# Side-chain changes in a nanobody modelled against a CHP02436-containing protein

The starting design was a 119-residue nanobody set against a largely helical surface of a CHP02436-containing protein from Cyanobacteriota. All structures and binding outcomes described here were computational predictions, and none was measured.

Target sequence: MNQQQHITDRTFNFAVRIVNLCKILDEKPGVGRVLYKQLIRSGTSIGANVEESQSAQSKADFVSKLQIALKEAKETKYWLRILVTTSIVEEHKLLPLITENEEIIKVLAAIVVKTKQNQSS

Starting nanobody: EVQLVESGGGLVQAGGSLRLFCAASGFTVSSSPMAWLRQAPGKRREWVALINPYGTTQYAKSVKDRFTISRDNAKNTVSLQMNSLKPEDTAIYFCAKYEDYEDIDDFSWGQGTQVTVSS

This is the structural model for those sequences.
Amino acid sequence: MNQQQHITDRTFNFAVRIVNLCKILDEKPGVGRVLYKQLIRSGTSIGANVEESQSAQSKADFVSKLQIALKEAKETKYWLRILVTTSIVEEHKLLPLITENEEIIKVLAAIVVKTKQNQSS
Amino acid sequence: EVQLVESGGGLVQAGGSLRLFCAASGFTVSSSPMAWLRQAPGKRREWVALINPYGTTQYAKSVKDRFTISRDNAKNTVSLQMNSLKPEDTAIYFCAKYEDYEDIDDFSWGQGTQVTVSS
């Protein structure tokens, strides 16, 4: 369908998966219970900022909201890398989240670039 | 009931090609992240390739540019095209269905298909 609807649904579904992962991390004692609080905040903020961008009052505001979402997506990637590198979660179990996170980063960046190019026309 | 059945394995000489198939039942392959994993004798299971519901693919560094994961929604199958095979690719290859993290377990894996690459 259209890219705006696609990315809003993708980032919402991603946030749901992050919450579900964080429920599992919360159940087990250890540093994962502390780390998930950072992961859940950043992981759910991506979609929140994408949703806010749909009500943007200018192209500049729209780009600003998506750039915040992009920053949150990069932070989320960092937390997922920590979970894998420290063996708190096995890599193959996080592979779908890591892959989708990287794709969300690419899609958000592409939307920002395309929006700026359309402004020059 | 979710079932995954791998096929297409066999013996091949280095430099050769094989195509693996995973027949799925009990769910639609386009609704879940799907992956190929492999396990060589005496080694841990490692991931090989992933395809997500949006069609995004990811490959392990050791197989990138040699292997291609794809799916056929009409036949409800996932496949792995393996080219330029090396002895290091010798392993049992498993098809995997990912769930939300509450449901990931071992019976979401198929029984595997053996790939043996001779030098």

Residues are numbered sequentially along each chain, not by an antibody scheme. In CDR2, Leu50 lay against the target's Leu95, Pro96 and Thr99, while Asn52, Thr56 and Gln58 met its Glu100, Glu103 and Glu102, respectively, and Tyr54 reached its Arg10, Asn13 and Glu100. Pro33 of CDR1, Tyr98 and Tyr101 of CDR3, and framework residues Leu37 and Trp47 lined the target stretch from Glu91 to Leu97. Each round was built on and compared with the best design so far, termed the template.

## 1. Y98G

Y98G in CDR3 weakened the modelled interaction. Tyr98 had rested against target His92 and Pro96 and hydrogen-bonded to the His92 backbone. Glycine has neither ring nor hydroxyl, which may explain why the variant could not be placed reliably.

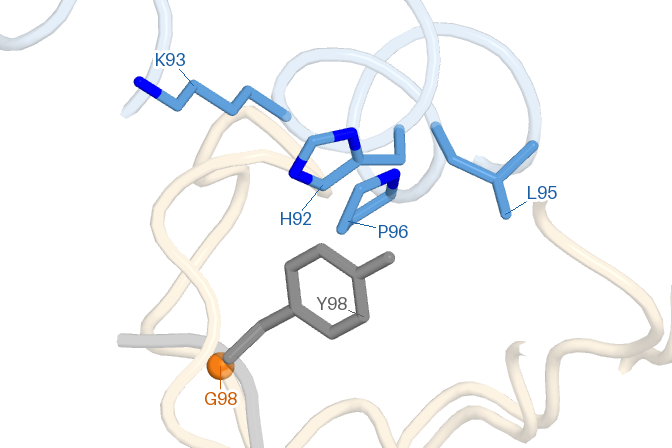
Y98G laid onto the earlier pose, with the old side chain gray, the new residue orange, and target His92, Lys93, Leu95 and Pro96 blue. The close-ups each come from a single predicted structure, whose polar contacts are dashed; the discussion ignores those that don't recur across predictions.

## 2. L50T

With L50T in CDR2, the predicted interaction became weaker. No dependable pose emerged, but the shorter, more polar threonine probably could not cover target Leu95, Pro96 and Thr99 as leucine had.

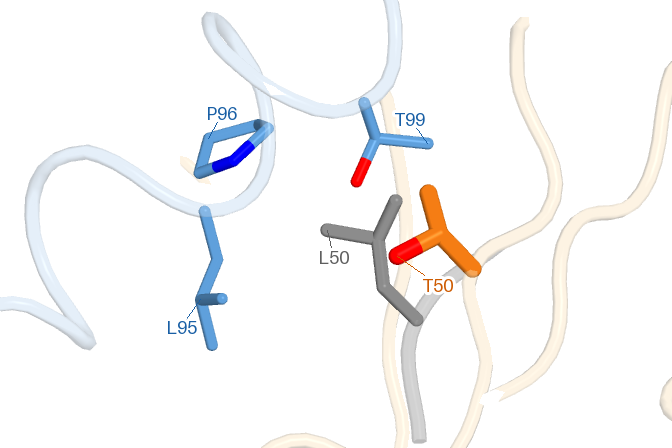
L50T beside target Leu95, Pro96 and Thr99.

## 3. Q58N

Q58N strengthened the modelled interaction and entered the template. The shorter amide exchanged a hydrogen bond to target Glu102 for one to Thr99, against which it also packed. This fit apparently outweighed the loss of contact between binder Leu37 and target His92.

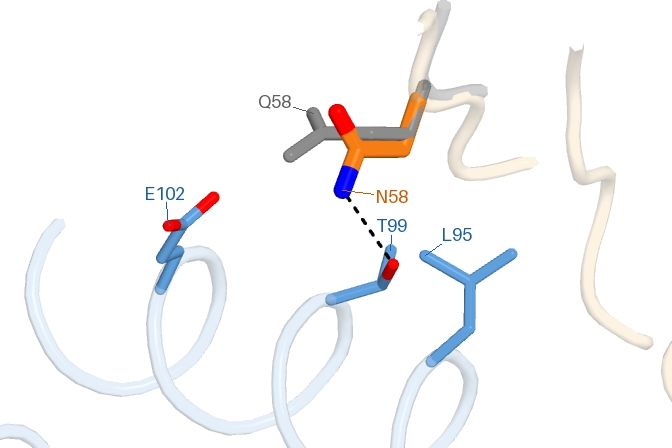
Q58N with target Leu95, Thr99 and Glu102.

## 4. Y101L

After Y101L in CDR3, the computed interaction was much weaker. Tyr101 had leaned on target Leu97, whereas the leucine variant had no reliable pose. Hydrophobic character alone seemed insufficient to replace tyrosine in this loop.

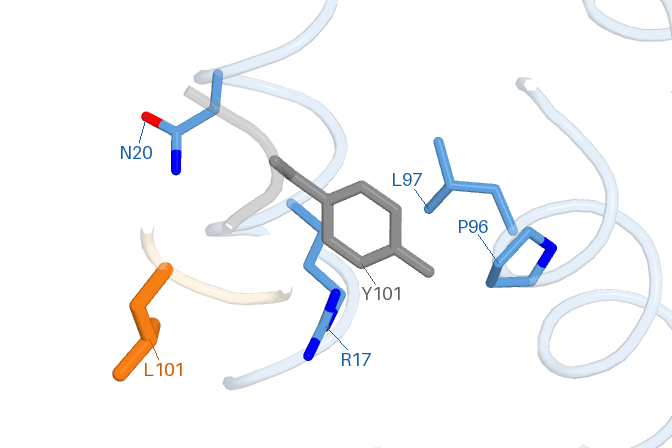
Y101L laid onto the earlier pose, near target Arg17, Asn20, Pro96 and Leu97.

## 5. T56H

The CDR2 change T56H greatly weakened the modelled interaction. In the template, Thr56 touched target Glu103 and hydrogen-bonded to Arg10. Histidine kept the Glu103 contact and added a hydrogen bond there, but the Arg10 bond disappeared, as did that between binder Asn58 and target Thr99. The bulkier ring may have shifted the loop.

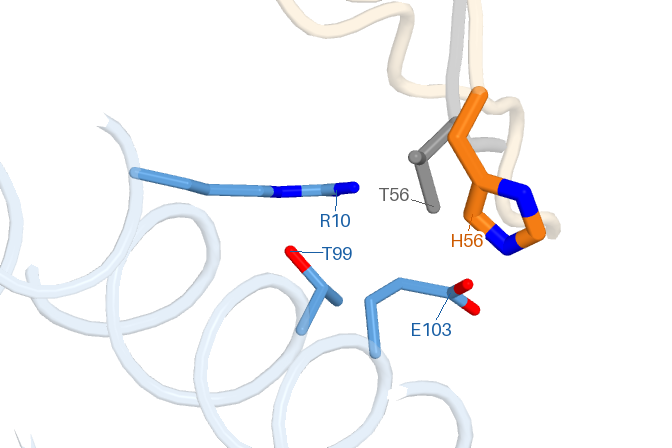
T56H among target Arg10, Thr99 and Glu103.

## 6. T56K

T56K gave a weaker predicted interaction. Lysine formed a salt bridge with target Glu103, but gave up the Arg10 bond and approached the target's similarly charged Lys106. Despite some new packing elsewhere, binder Trp47 lost target Glu91, and Asn58 again lost its bond to Thr99. Both replacements suggested that this site suited a compact residue.

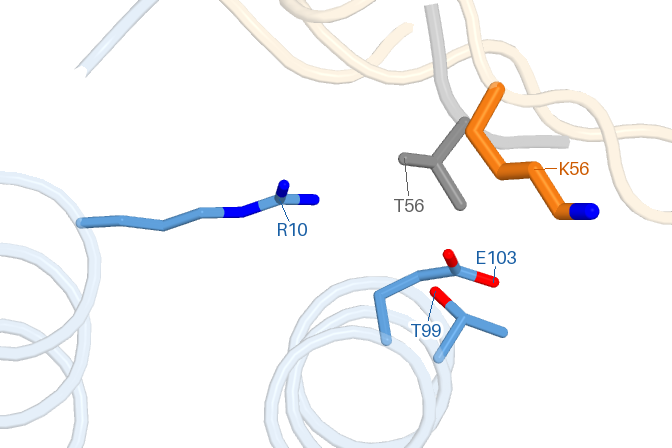
T56K among target Arg10, Thr99 and Glu103.

## 7. P33D

With P33D in CDR1, the modelled interaction grew stronger, and the change was carried forward. Aspartate preserved proline's contact with target Pro96 and added a salt bridge to Arg17. Pairing charges without sacrificing packing was the likely benefit.

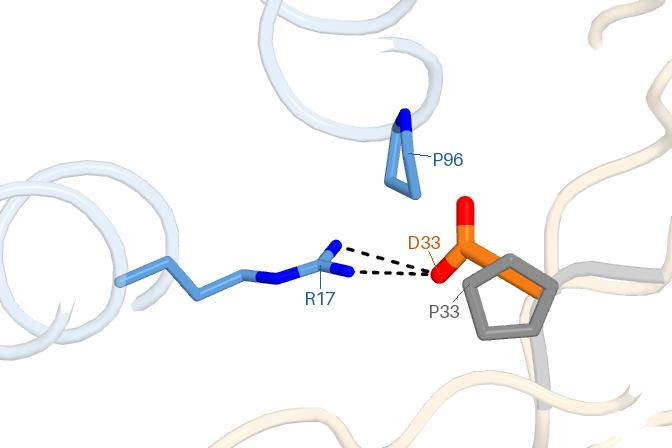
P33D beside target Arg17 and Pro96.

## 8. D100Y

D100Y in CDR3 left the computed interaction weaker. A hydrogen bond from the Asp100 backbone to target Arg17 gave way to tyrosine packing, and binder Trp47 lost its hold on target Glu91. Accommodating the ring may have disturbed the wider interface.

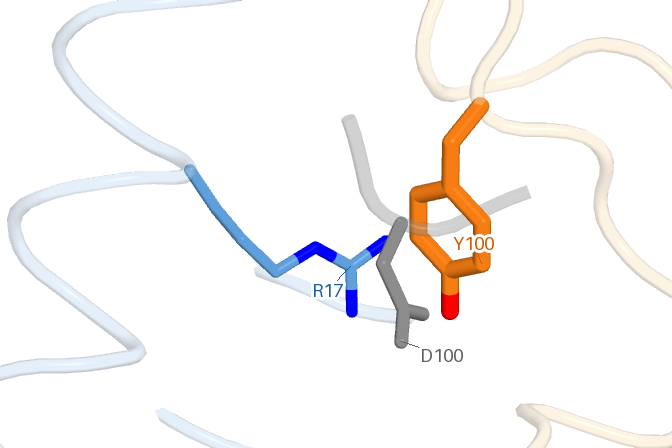
D100Y near target Arg17, with the old binder laid onto the new pose.

## 9. L50W, Y54K and Y101S

Together, L50W, Y54K and Y101S made the modelled interaction far weaker, leaving no trustworthy pose. Tryptophan may have crowded the patch around target Leu95, and lysine brought positive charge to a position beside target Arg10. Serine removed a tyrosine that by now hydrogen-bonded to target Asn13 and touched Val16. The individual effects could not be separated.

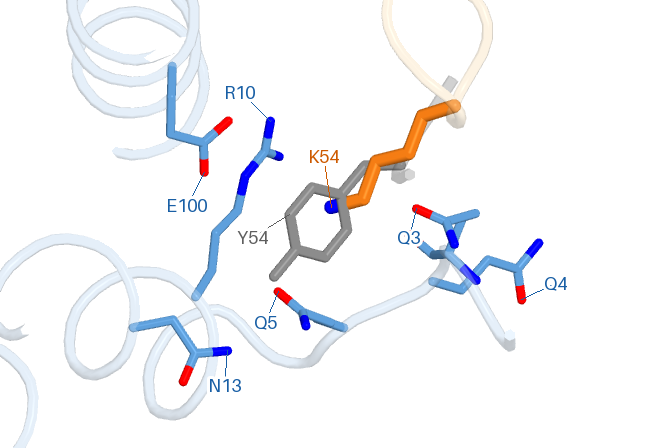
Y54K with nearby target residues, including Arg10, Asn13 and Glu100.

## 10. I104V

I104V left the predicted interaction essentially unchanged, so the template stood. Isoleucine had contacted target Leu21, Ile24 and Lys93, whereas valine found no lasting partner, and binder Asp105 lost its salt bridge to Lys93. The contacts did not explain why these losses cost so little.

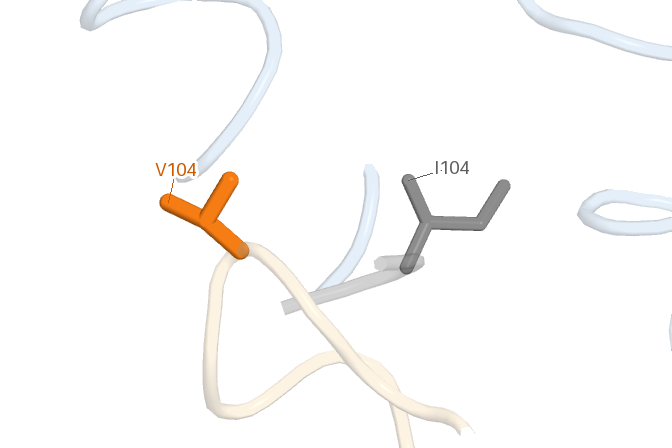
I104V with the old binder laid onto the new pose and no target residue close enough to draw.

## 11. D103A

After D103A, the modelled interaction was about as strong as before, and the change was not kept. Asp103 had only grazed target Ile24, so there was probably little to lose. Alanine made no persistent contact, although binder Ile104 gained one with target Val89.

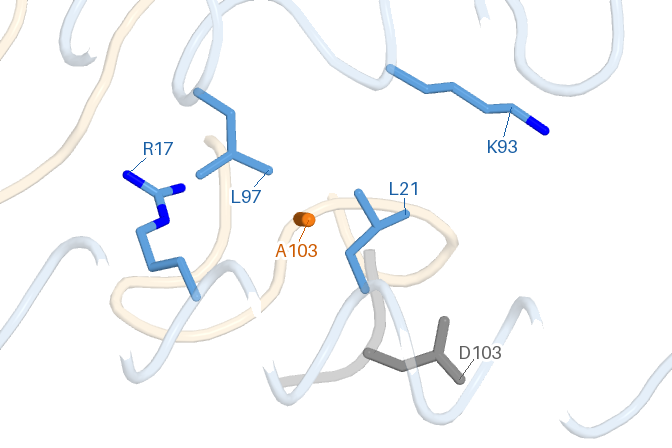
D103A with target Arg17, Leu21, Lys93 and Leu97, the old binder laid onto the new pose.

## 12. D100S

D100S made no appreciable difference to the computed interaction, and Asp100 stayed. Serine lost the backbone hydrogen bond to target Arg17 without replacing it. That bond therefore seemed dispensable, and its loss was unlikely to account for the D100Y result.

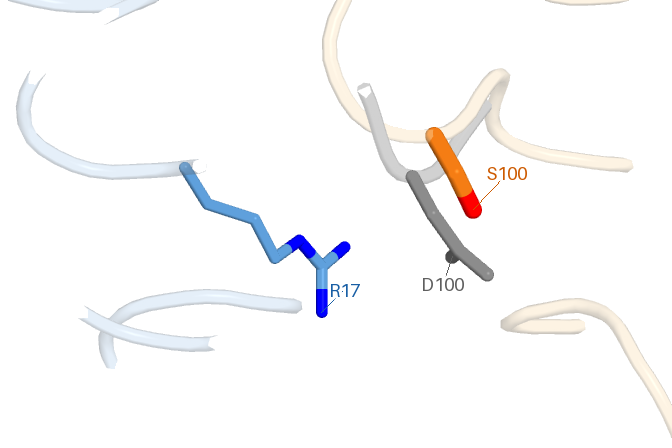
D100S near target Arg17.

## 13. N52H, Y54P and Y101W

Combining N52H, Y54P and Y101W sharply weakened the modelled interaction, and the binder could not be positioned with confidence. The original side chains had hydrogen-bonded to target Glu100 or Asn13. Proline might have distorted CDR2, and the larger histidine and tryptophan might have fitted poorly, but no single cause was isolated.

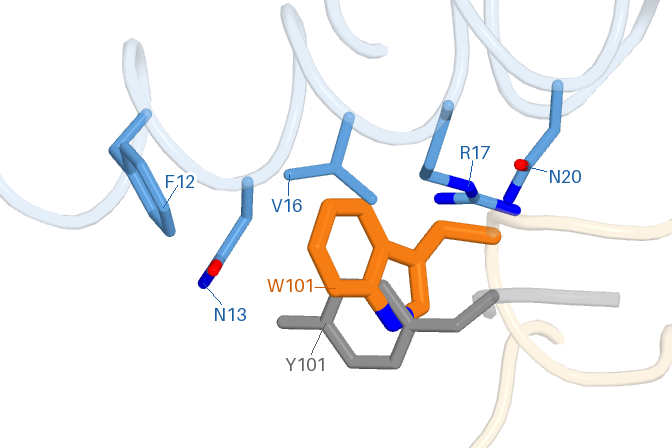
Y101W laid onto the earlier pose, near target Phe12, Asn13, Val16, Arg17 and Asn20.

## 14. D33Y

With D33Y, the predicted interaction weakened. Tyrosine lay against target Arg17 and Pro96 but could not reproduce aspartate's salt bridge. CDR3 gained contacts while binder Trp47 and Leu50 lost some. Aspartate had now outranked both proline and tyrosine, pointing to the value of its charge.

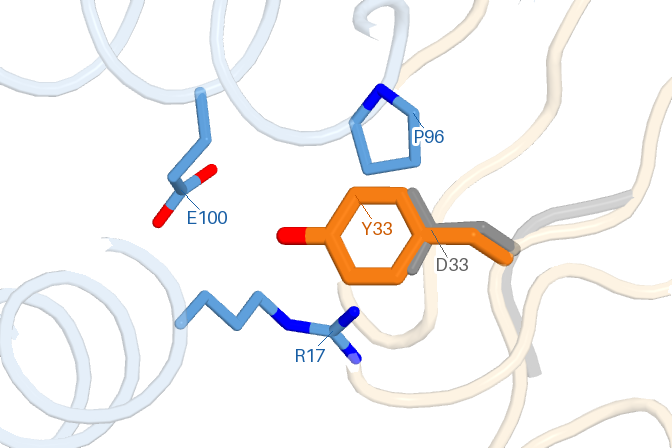
D33Y beside target Arg17, Pro96 and Glu100.

## 15. D33Y, Y101N and I104F

A round joining D33Y, Y101N and I104F produced a weaker modelled interaction. The salt bridge to target Arg17 was lost again, Asn101 merely brushed target Asn20, and Phe104 retained only Lys93 among isoleucine's partners. Binder Trp47 also parted from target Glu91 and His92. Since D33Y alone was unfavorable, the effect of its companions remained uncertain.

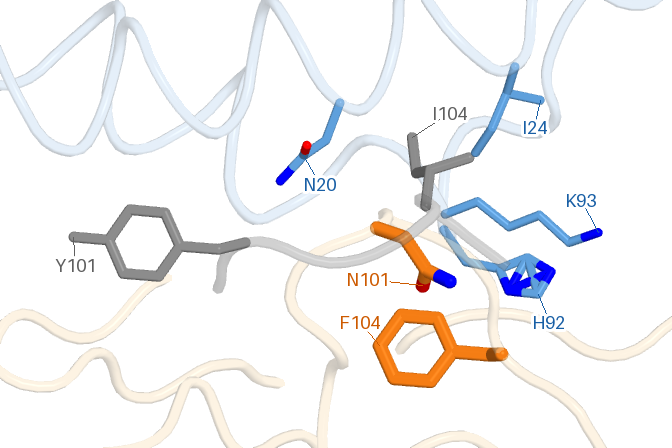
Y101N and I104F with target Asn20, Ile24, His92 and Lys93, the old binder laid onto the new pose.

## 16. F107Y

Under F107Y, the computed interaction held roughly level, and the template was retained. Both rings rested on target His92, and tyrosine added a hydrogen bond to it. Such a bond may bring little when it replaces bonds to water.

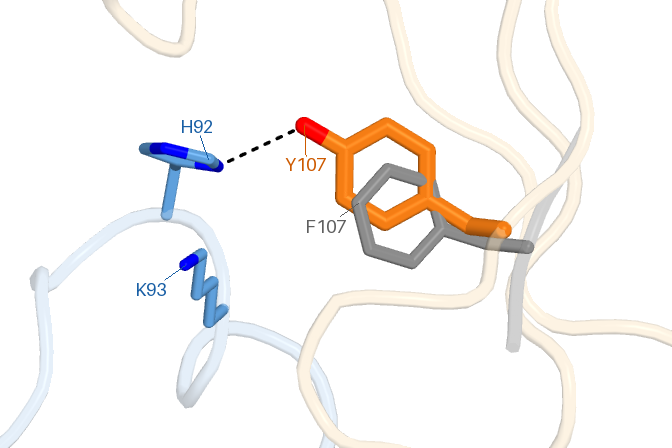
F107Y beside target His92 and Lys93.

## 17. E99D, Y101N and E102Y

The CDR3 changes E99D, Y101N and E102Y strengthened the modelled interaction, and all entered the template. Binder Glu102 had scarcely reached target Asn20, whereas Tyr102 settled among target Arg17, Leu21, Leu94, Pro96 and Leu97 and hydrogen-bonded to the Lys93 backbone. Binder Tyr98 also gained contact with Lys93.

Asp99 lost glutamate's marginal contact with target Arg17, and Asn101 kept only its backbone bond to target Asn20. An aromatic ring filling a largely hydrophobic patch was a plausible explanation, although E102Y was never tested alone.

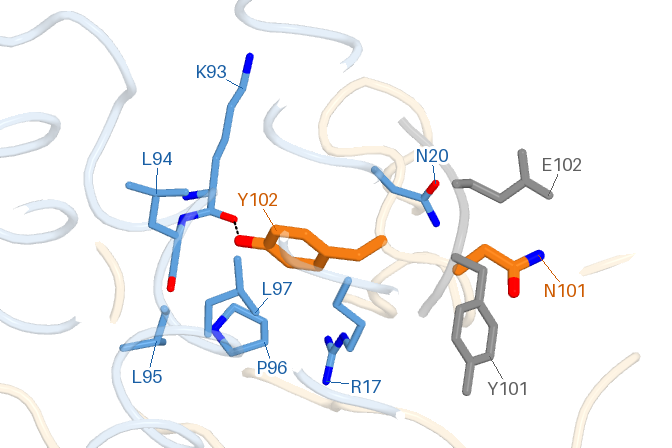
E102Y and Y101N with target Arg17, Asn20 and Lys93 through Leu97, the old binder laid onto the new pose.

## 18. N52E

N52E rendered the predicted interaction much weaker. Asparagine had hydrogen-bonded to target Glu100. Glutamate touched target Thr99 and Glu100 but brought negative charges together, probably causing repulsion. Binder Tyr54 also lost target His6, while Tyr102 lost Pro96 and its bond to the Lys93 backbone.

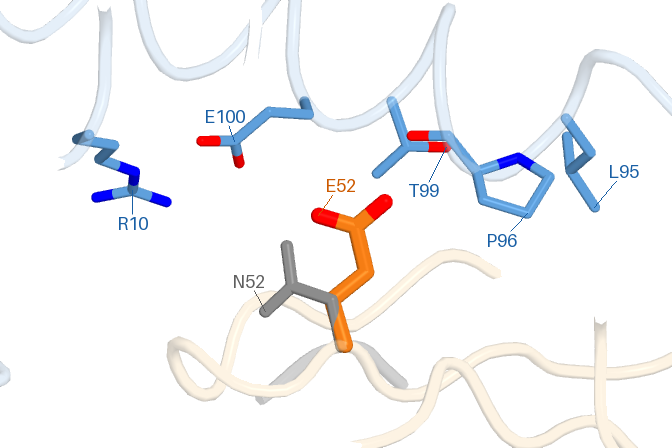
N52E with target Arg10, Leu95, Pro96, Thr99 and Glu100.

## The resulting design

The best design came from round 17 and carried P33D, Q58N, E99D, Y101N and E102Y. Its modelled interaction was far stronger than that of the starting nanobody, and its interface was predicted with confidence.

Final nanobody: EVQLVESGGGLVQAGGSLRLFCAASGFTVSSSDMAWLRQAPGKRREWVALINPYGTTNYAKSVKDRFTISRDNAKNTVSLQMNSLKPEDTAIYFCAKYDDNYDIDDFSWGQGTQVTVSS

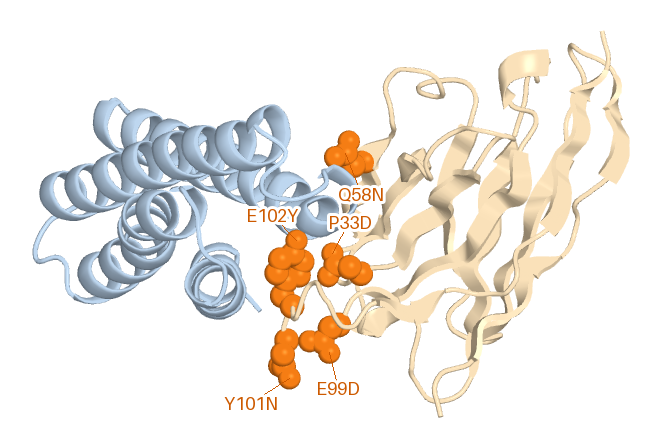
The final complex, with the target pale blue, the binder pale orange and side chains differing from the start as orange spheres.

## What the predictions favored

The predictions favored a binder that covered the target surface from His92 to Thr99 with hydrophobic and aromatic side chains: leucine at 50 and tyrosine at 98, supported by framework Trp47. Tyrosine at 102, introduced alongside Asp99 and Asn101, extended this cover toward target Leu21. Around it, short polar side chains fared best: aspartate at 33 for target Arg17, asparagine at 52 for Glu100, threonine at 56 beside Glu103, and asparagine at 58 for Thr99. Tyr54 remained at the interface, although its contribution was never isolated.

Binder positions 100, 103, 104 and 107 tolerated modest changes without predicted gain. The models argued against shrinking Leu50 or Tyr98, placing bulky residues at 33, 56 or 100, exchanging Tyr101 for leucine, and setting a negative charge at 52 against target Glu100.